Researcher: The target is a glycosyltransferase 28 domain from Bacteroidales. Its site is a largely hydrophobic helix near the C-terminus, the loop before it and a neighbouring helical patch.

The target sequence is MDRIKLFVPLGTQKFPFGRIITALNLLVDQGKYQADEIVMQSALYPVKPKFTHFGLIPHEDFDCYMQEAEVVVTHSGVNSIISCMEMGKPLVVCPRLHEYNEHVDNHQMEIATLMRDKYDVLICTDMKDLPELIEKAKTHKYKPWVSHREELLEAIRELIV

The starting 64-residue minibinder is SMKENFDKAWKLVVELEPNMINDRTFALKDRADATDERFKNGEITKEESDAEIKQILYELIEAL

The two are predicted to dock like this:
């Protein structure tokens, strides 16, 4: 695999995220990234990307992009966020927002807010901030993800009694 | 009510182990919501609803 600069996995559900595609296209137009330095995976492409993109990526290639990318830019998919955190990848989380018809509600914003507040994960809600946040992500240190499984199980058992 | 306790448990899953929000655990949430709707519609009693949701909470523990 050639080394890439940005990997942008947006999940497998058919929810649009045109704002992020438009923002990344602008970076290519401005010459800040070459078309082959960005790889996106998405179920929908409401805007035509000017960079490398796929509907689905085989597991092996997905893992290679995830490991090799300088920065991962993703949505508030919990699996994507935690996988990046466990690998220590530079990360920007861009929640889908209901006001832009990107999701049925603002659940992704709630997840992003939790990860920002608890783990200091960088979040991007206005795509005009995305270029600055990508650069910041290269040196930004978020807190390690920590499982609280035993605490959770104990608390739930107390609710049953 | 046991539905209130399920809702508290679900909030804790989101806050403490968000990686455990998946098809299996979401199906348990959907079952608890459906049981509560049957109670609100008068199809089952409060005691029947609480018993069903208590079982769903045990299944949630097993899924986590």
């Amino acid at each position: 695999m050639d080394r890439i600069k940005l990997f942008v996995p947006l999940g497998t559900q058919k929810f649009p995220f045109g704002r992020i595609i438009t923002a990344l296209n602008l970076l290519v137009d401005q010459g800040k990234y070459q078309a082959d330095e960005i790889v996106m995976q998405s179920a929908l492409y409401p805007v035509k990307p000017k960079f490398t993109h796929f509907g689905l990526i085989p597991h092996e290639d997905f893992d290679c992009y995830m490991q090799e990318a300088e920065v991962v830019v993703t949505h508030s998919g919990v699996n994507s966020i935690i996988s990046c955190m466990e690998m220590g990848k530079p990360l920007v989380v861009c929640p889908r927002l209901h006001e832009y018809n990107e999701h049925v509600d603002n659940h992704q914003m709630e997840i992003a807010t939790l990860m920002r507040d608890k783990y200091d994960v960088l979040i991007c809600t206005d795509m005009k901030d995305l270029p600055e946040l990508i650069e910041k992500a290269k040196t930004h240190k978020y807190k390690p993800w920590v499982s609280h499984r035993e605490e959770l199980l104990e608390a739930i058992r107390e609710l049953i009694v | 009510s046991m539905k209130e306790n399920f809702d508290k448990a679900w909030k804790l899953v989101v806050e403490l182990e968000p990686n455990m929000i998946n098809d299996r655990t979401f199906a348990l949430k959907d079952r608890a919501d459906a049981t509560d709707e049957r109670f609100k519609n008068g199809e089952i009693t409060k005691e029947e609803s609480d018993a069903e949701i208590k079982q769903i909470l045990y299944e949630l523990i097993e899924a986590l």

Modeller: All structures and binding outcomes here are computed predictions, not measurements. Each mutant is made from and compared with the reference, the best design so far.

Researcher: Is E17Q/L64V worse at binding than the starting design?

Modeller: No, they're predicted to be comparable, so the reference stays. Like glutamate, Gln17 in the binder's loop hydrogen-bonds to target Ser147 and the backbone of His148 and Arg149, though it loses Trp145. At the binder's C-terminus, the smaller Val64 still reaches target Leu152 and Leu153.

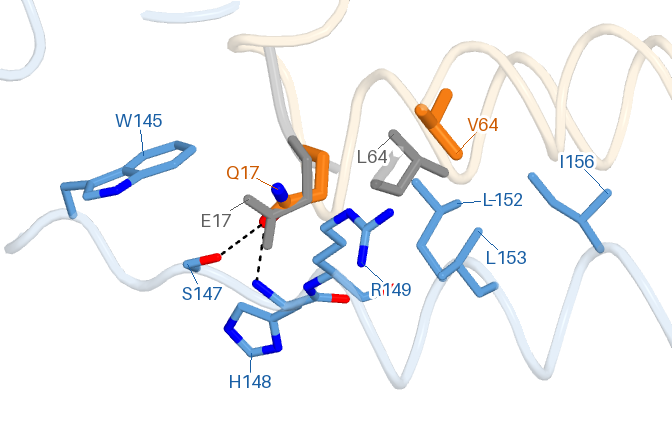
E17Q/L64V beside target Ser147, His148, Arg149 and Leu152, with old side chains gray, new ones orange and target residues blue. The close-ups each come from a single predicted structure, whose polar contacts are dashed; only those that persist from model to model count as bonds in the text.

Researcher: Should N19H/Y58E/I61L go into affinity maturation?

Modeller: It's optional; predicted binding seems unaffected. His19 in the binder's loop adds target Val78. On binder helix 3, Leu61 adds target Leu153 and Ile160, while Glu58 meets Ile160 as tyrosine does. The extra contacts bring no net benefit, and nothing carries forward.

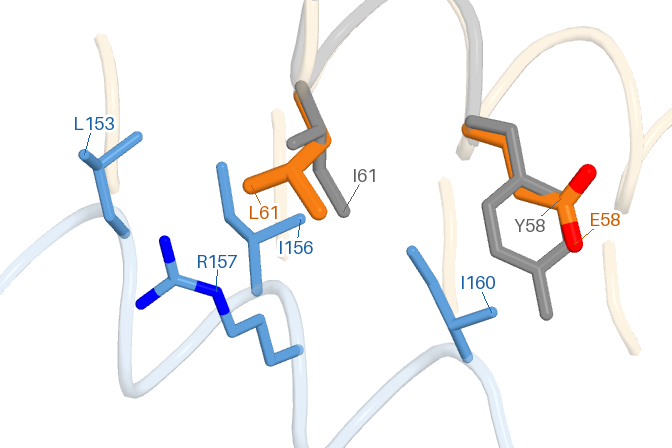
I61L and Y58E near target Leu153, Ile156 and Ile160, with the old binder overlaid on the new pose.

Researcher: Is K40L/Y58E a gain, a loss or neutral for binding?

Modeller: Neutral, as modelled, so the reference stands. Position 40, on binder helix 2, has no lasting target contact with either side chain. Binder Glu58 only grazes target Ile160, suggesting that the tyrosine's packing there is dispensable.

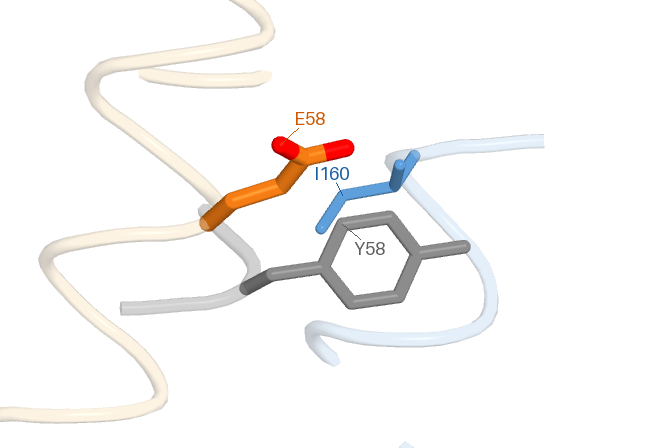
Y58E beside target Ile160.

Researcher: Is A9S/N19F worth pursuing?

Modeller: Not for binding, which is predicted to be unchanged. Ser9 on binder helix 1 retains alanine's contact with target Ile156. Binder Phe19 reaches beyond target Ile82 and Trp145 to Val78, Ile81, Met85, Met115 and Tyr119. That hydrophobic patch should suit a ring, so the contacts don't explain the flat result.

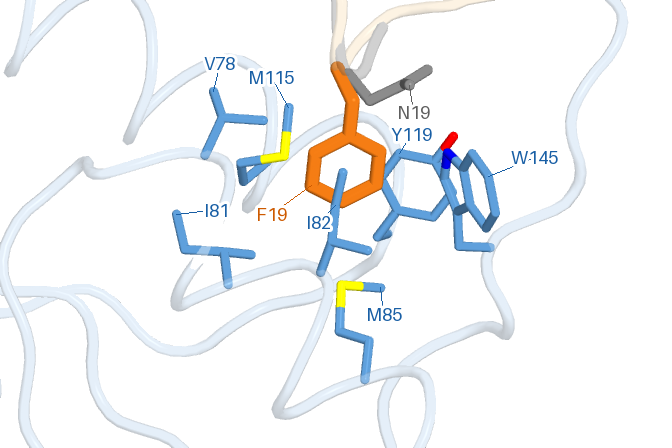
N19F among target Ile82, Met115, Tyr119 and Trp145, with the old binder overlaid on the new pose.

Researcher: L12R/L16E/K54A: keep or toss?

Modeller: Toss; predicted binding worsens. The mutant has no reliable placement, so only the old contacts offer clues. Binder Leu16 lies against target His148, Glu151 and Leu152, binder Leu12 brushes Leu152 and Ala155, and binder Lys54 meets Ile160. Glutamate near Glu151 may be repelled, but any of the substitutions could contribute.

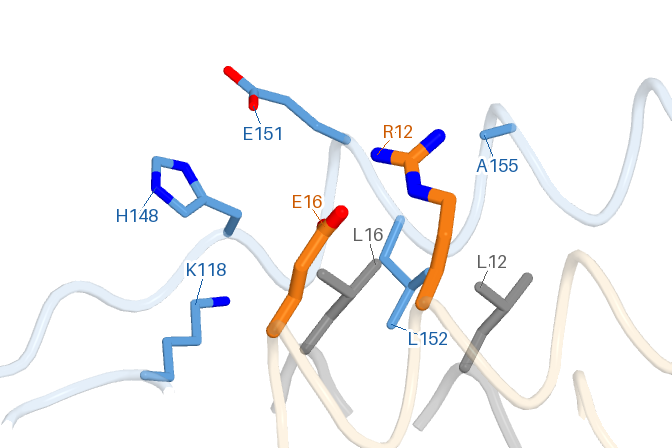
L16E and L12R with target His148, Glu151, Leu152 and Ala155.

Researcher: Does A9D/K54R/L57E bind worse than the reference?

Modeller: Yes, far worse in the prediction, and its bound position is uncertain. In the reference, binder Ala9 rests on target Ile156, and binder Lys54 and Leu57 on Ile160. Burying carboxylates against those isoleucines is probably costly.

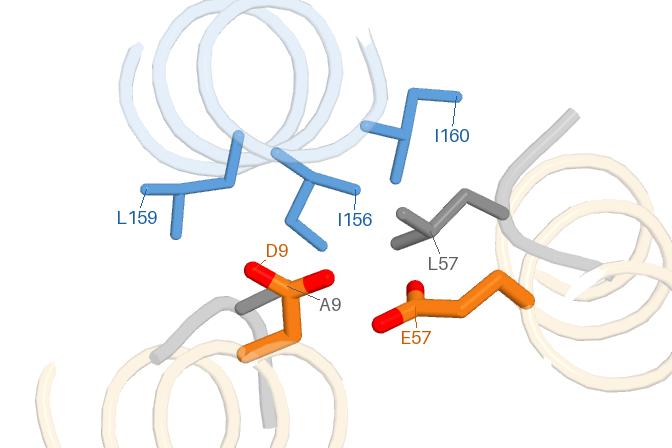
A9D and L57E with target Ile156, Leu159 and Ile160.

Researcher: Does M2I/A9S/I61L belong in affinity maturation?

Modeller: Optional; computed binding is about the same, and the reference stays. Binder position 2 remains peripheral, and Ser9 keeps its contact with target Ile156. Binder Leu61 gains target Ile160 while binder Lys54 loses it, possibly an even trade.

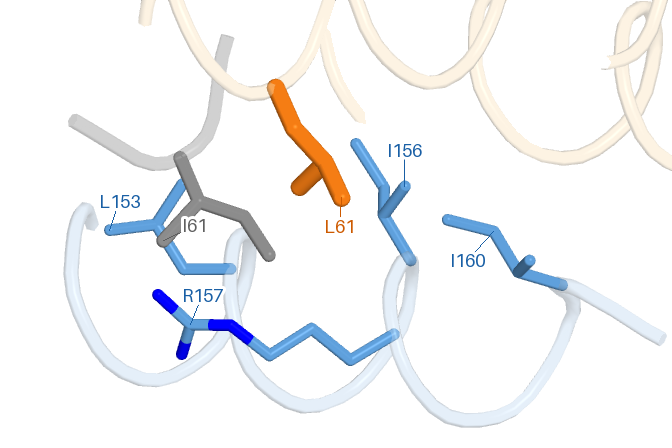
I61L beside target Leu153, Ile156, Arg157 and Ile160.

Researcher: How would you label V14K/E17N/I61L: gain, loss or neutral?

Modeller: A predicted gain, and it becomes the reference. Lys14 on binder helix 1 rests against target Leu114, which valine only skims. The shorter binder Asn17 preserves the hydrogen bonds to target Ser147, His148 and Arg149. Binder Leu61 adds target Leu153 and Ile160 to Ile156 and Arg157. No substitution can take sole credit, and I61L also occurs in neutral mutants.

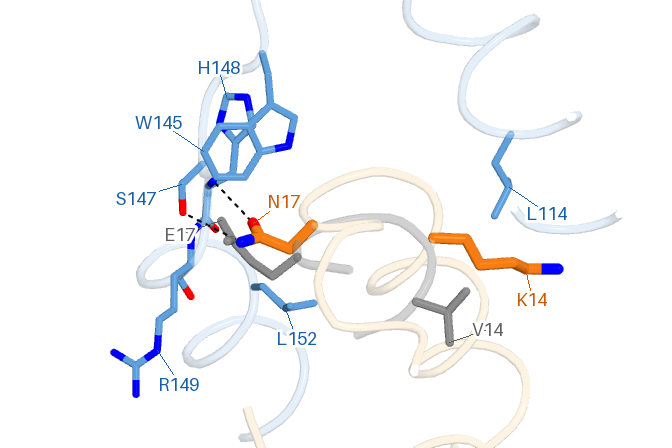
E17N and V14K with target Leu114, Ser147, His148 and Arg149.

Researcher: Is A9G/L57Y/L61Y worth following up?

Modeller: No, it's expected to bind worse. On binder helix 3, Tyr57 gains packing and a hydrogen bond to target Ile156's backbone, and Tyr61 keeps leucine's partners. However, binder Gly9 scarcely reaches Ile156, and binder Lys14 and Lys54 lose their packing. Glycine may loosen helix 1, or the rings may be too bulky.

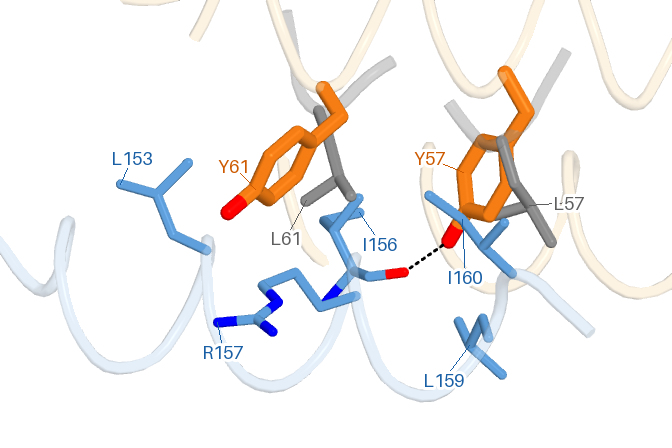
L61Y and L57Y against target Leu153, Ile156, Leu159 and Ile160.

Researcher: Keep or toss E15L?

Modeller: Toss; modelled binding weakens. This residue near the end of binder helix 1 hydrogen-bonds to target Lys118 through its backbone either way, but binder Lys14 slips off target Leu114. Glutamate's charge may also complement Lys118, which leucine cannot do.

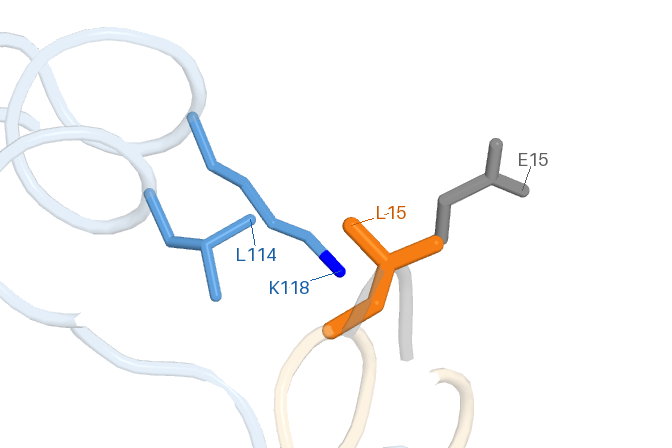
E15L near target Leu114 and Lys118.

Researcher: Is L12E/Y58F a worse binder than the reference?

Modeller: Yes, it's predicted to be worse. Binder Phe58 still meets target Ile160, while Glu12 on helix 1 loses a light touch on target Leu159. Binder Lys14 trades target Leu114 for a salt bridge with Glu110. A charge beside nonpolar target Leu152 and Ala155 may be the problem.

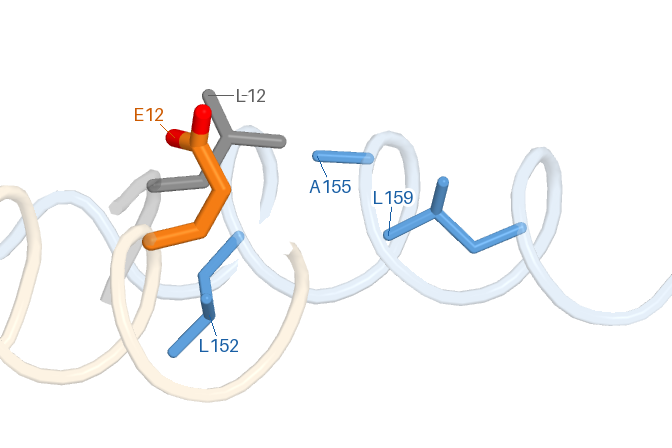
L12E near target Leu152, Ala155 and Leu159.

Researcher: Should Y58E/L64I go into the maturation round?

Modeller: Yes; it seems to boost predicted binding and becomes the reference. Binder Glu58 still contacts target Ile160, and binder Ile64 keeps target Leu152, Leu153 and its backbone hydrogen bond to Arg149. The unchanged contacts don't explain the gain. Earlier mutants with Y58E are neutral, which hints at a better fit for isoleucine without isolating it.

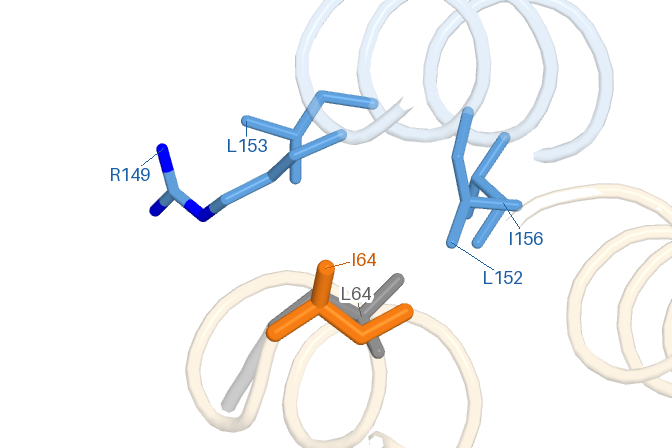
L64I beside target Arg149, Leu152 and Leu153.

Researcher: Gain, loss or neutral for K14E/N19L?

Modeller: A computed loss. Binder Leu19 adds target Val78, Ile81 and Met115, but binder Glu14 leaves Leu114. Binder Asn17 also shifts, losing target His148 and bonding to Ser147's backbone instead of its side chain. Those disruptions may outweigh the added hydrophobic contact.

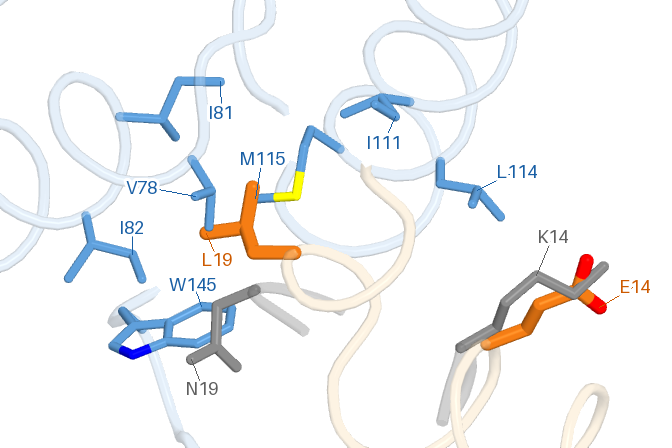
N19L and K14E with target Val78, Ile82, Leu114 and Trp145.

Researcher: Is I21L worth pursuing for binding?

Modeller: Yes, it's predicted to bind far better and is the new reference. Both isomers, in the binder's loop, sit against target Ile111. Elsewhere, Asp30 on binder helix 2 gains a hydrogen bond to target His107, though it nears the like-charged Asp105, and binder Pro18 leaves target Leu114. Leucine's different branching may let helix 2 settle closer, but the contacts hardly explain so large a gain.

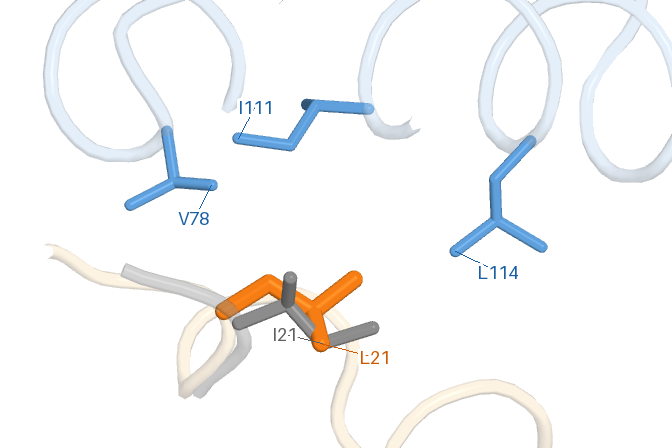
I21L among target Val78, Ile111 and Leu114.

Researcher: L16I: keep or toss, binding-wise?

Modeller: Toss; predicted binding falls sharply. Binder Ile16 touches the same target residues, His148, Glu151 and Leu152, while neighbouring binder Asn17 stops packing against Arg149. Branching close to the backbone may distort the end of helix 1 and the loop after it.

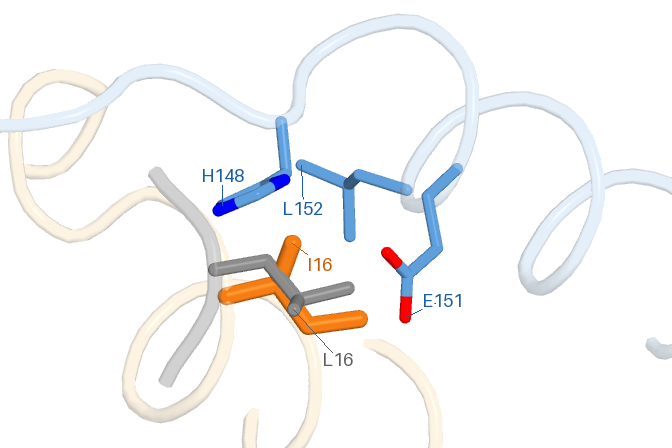
L16I against target His148, Glu151 and Leu152.

Researcher: Is V13K/I64M worse than the reference?

Modeller: Yes, predicted binding is much worse, with no dependable bound structure. Binder Val13, on helix 1, and Ile64 both contact target Leu152 in the reference. Lysine would bring a long, charged side chain into that hydrophobic cluster, though flexible methionine may share the blame.

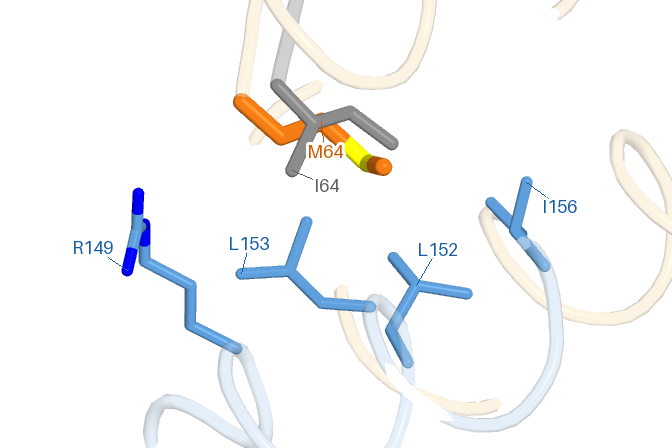
I64M with target Arg149, Leu152, Leu153 and Ile156.

Researcher: Should K14E/N17D enter affinity maturation?

Modeller: No; it seems to undermine modelled binding. Binder Glu14 keeps target Leu114 this time, but binder Asp17 loses asparagine's hydrogen bonds to target Ser147, His148 and Arg149. Binder Pro18 and Leu21 also lose target Met115 and Ile111, respectively. Charge at 17 alone is an unlikely cause, since the original glutamate makes those bonds; aspartate may lack both glutamate's reach and asparagine's donor group.

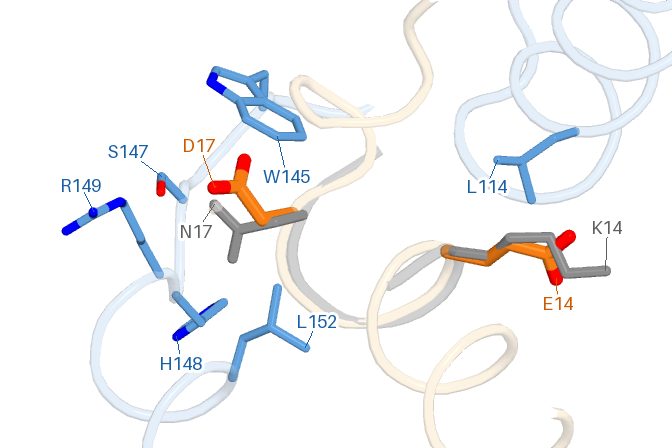
N17D and K14E with target Leu114, Ser147, His148 and Arg149.

Researcher: Which design is best overall?

Modeller: The one carrying V14K/E17N/I21L/Y58E/I61L/L64I. It is predicted to bind far better than the start, with a confidently modelled interface.

Its sequence is SMKENFDKAWKLVKELNPNMLNDRTFALKDRADATDERFKNGEITKEESDAEIKQILEELLEAI

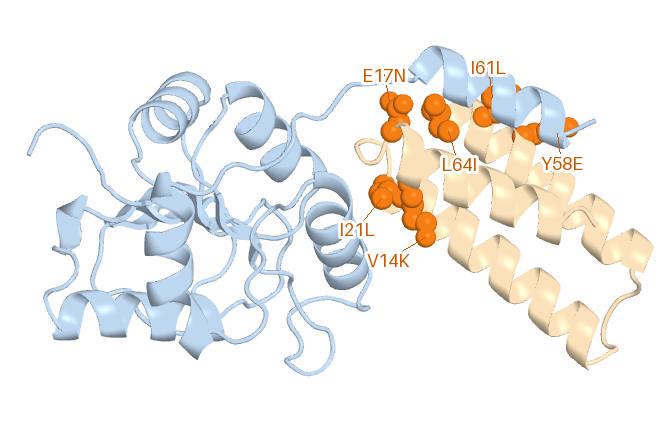
The final complex, with the target pale blue, the binder pale orange and side chains that differ from the start as orange spheres.

Researcher: What does this target want from a binder?

Modeller: The predictions favor aliphatic packing along target Leu152, Leu153, Ile156, Leu159 and Ile160, supplied by a small Ala9 and by Val13, Leu16, Leu57, Leu61 and Ile64 on the binder. They also favor a hydrogen-bonding side chain at binder position 17 for the target loop from Ser147 to Arg149. The best design uses asparagine, though glutamate and glutamine make the same bonds.

On the neighbouring patch, they favor binder Leu21 against target Ile111, binder Lys14 against Leu114 and binder Glu15 near Lys118. Shape matters, since leucine far outperforms isoleucine at both 16 and 21. Binder position 58 is tolerant, and larger hydrophobic contacts at 19 show no benefit.

They disfavor leucine at binder position 15. With less certainty, because these substitutions come in combinations, they also disfavor charges at 9, 12, 13, 16 and 57, glycine at 9, tyrosines at 57 and 61, glutamate at 14 and aspartate at 17.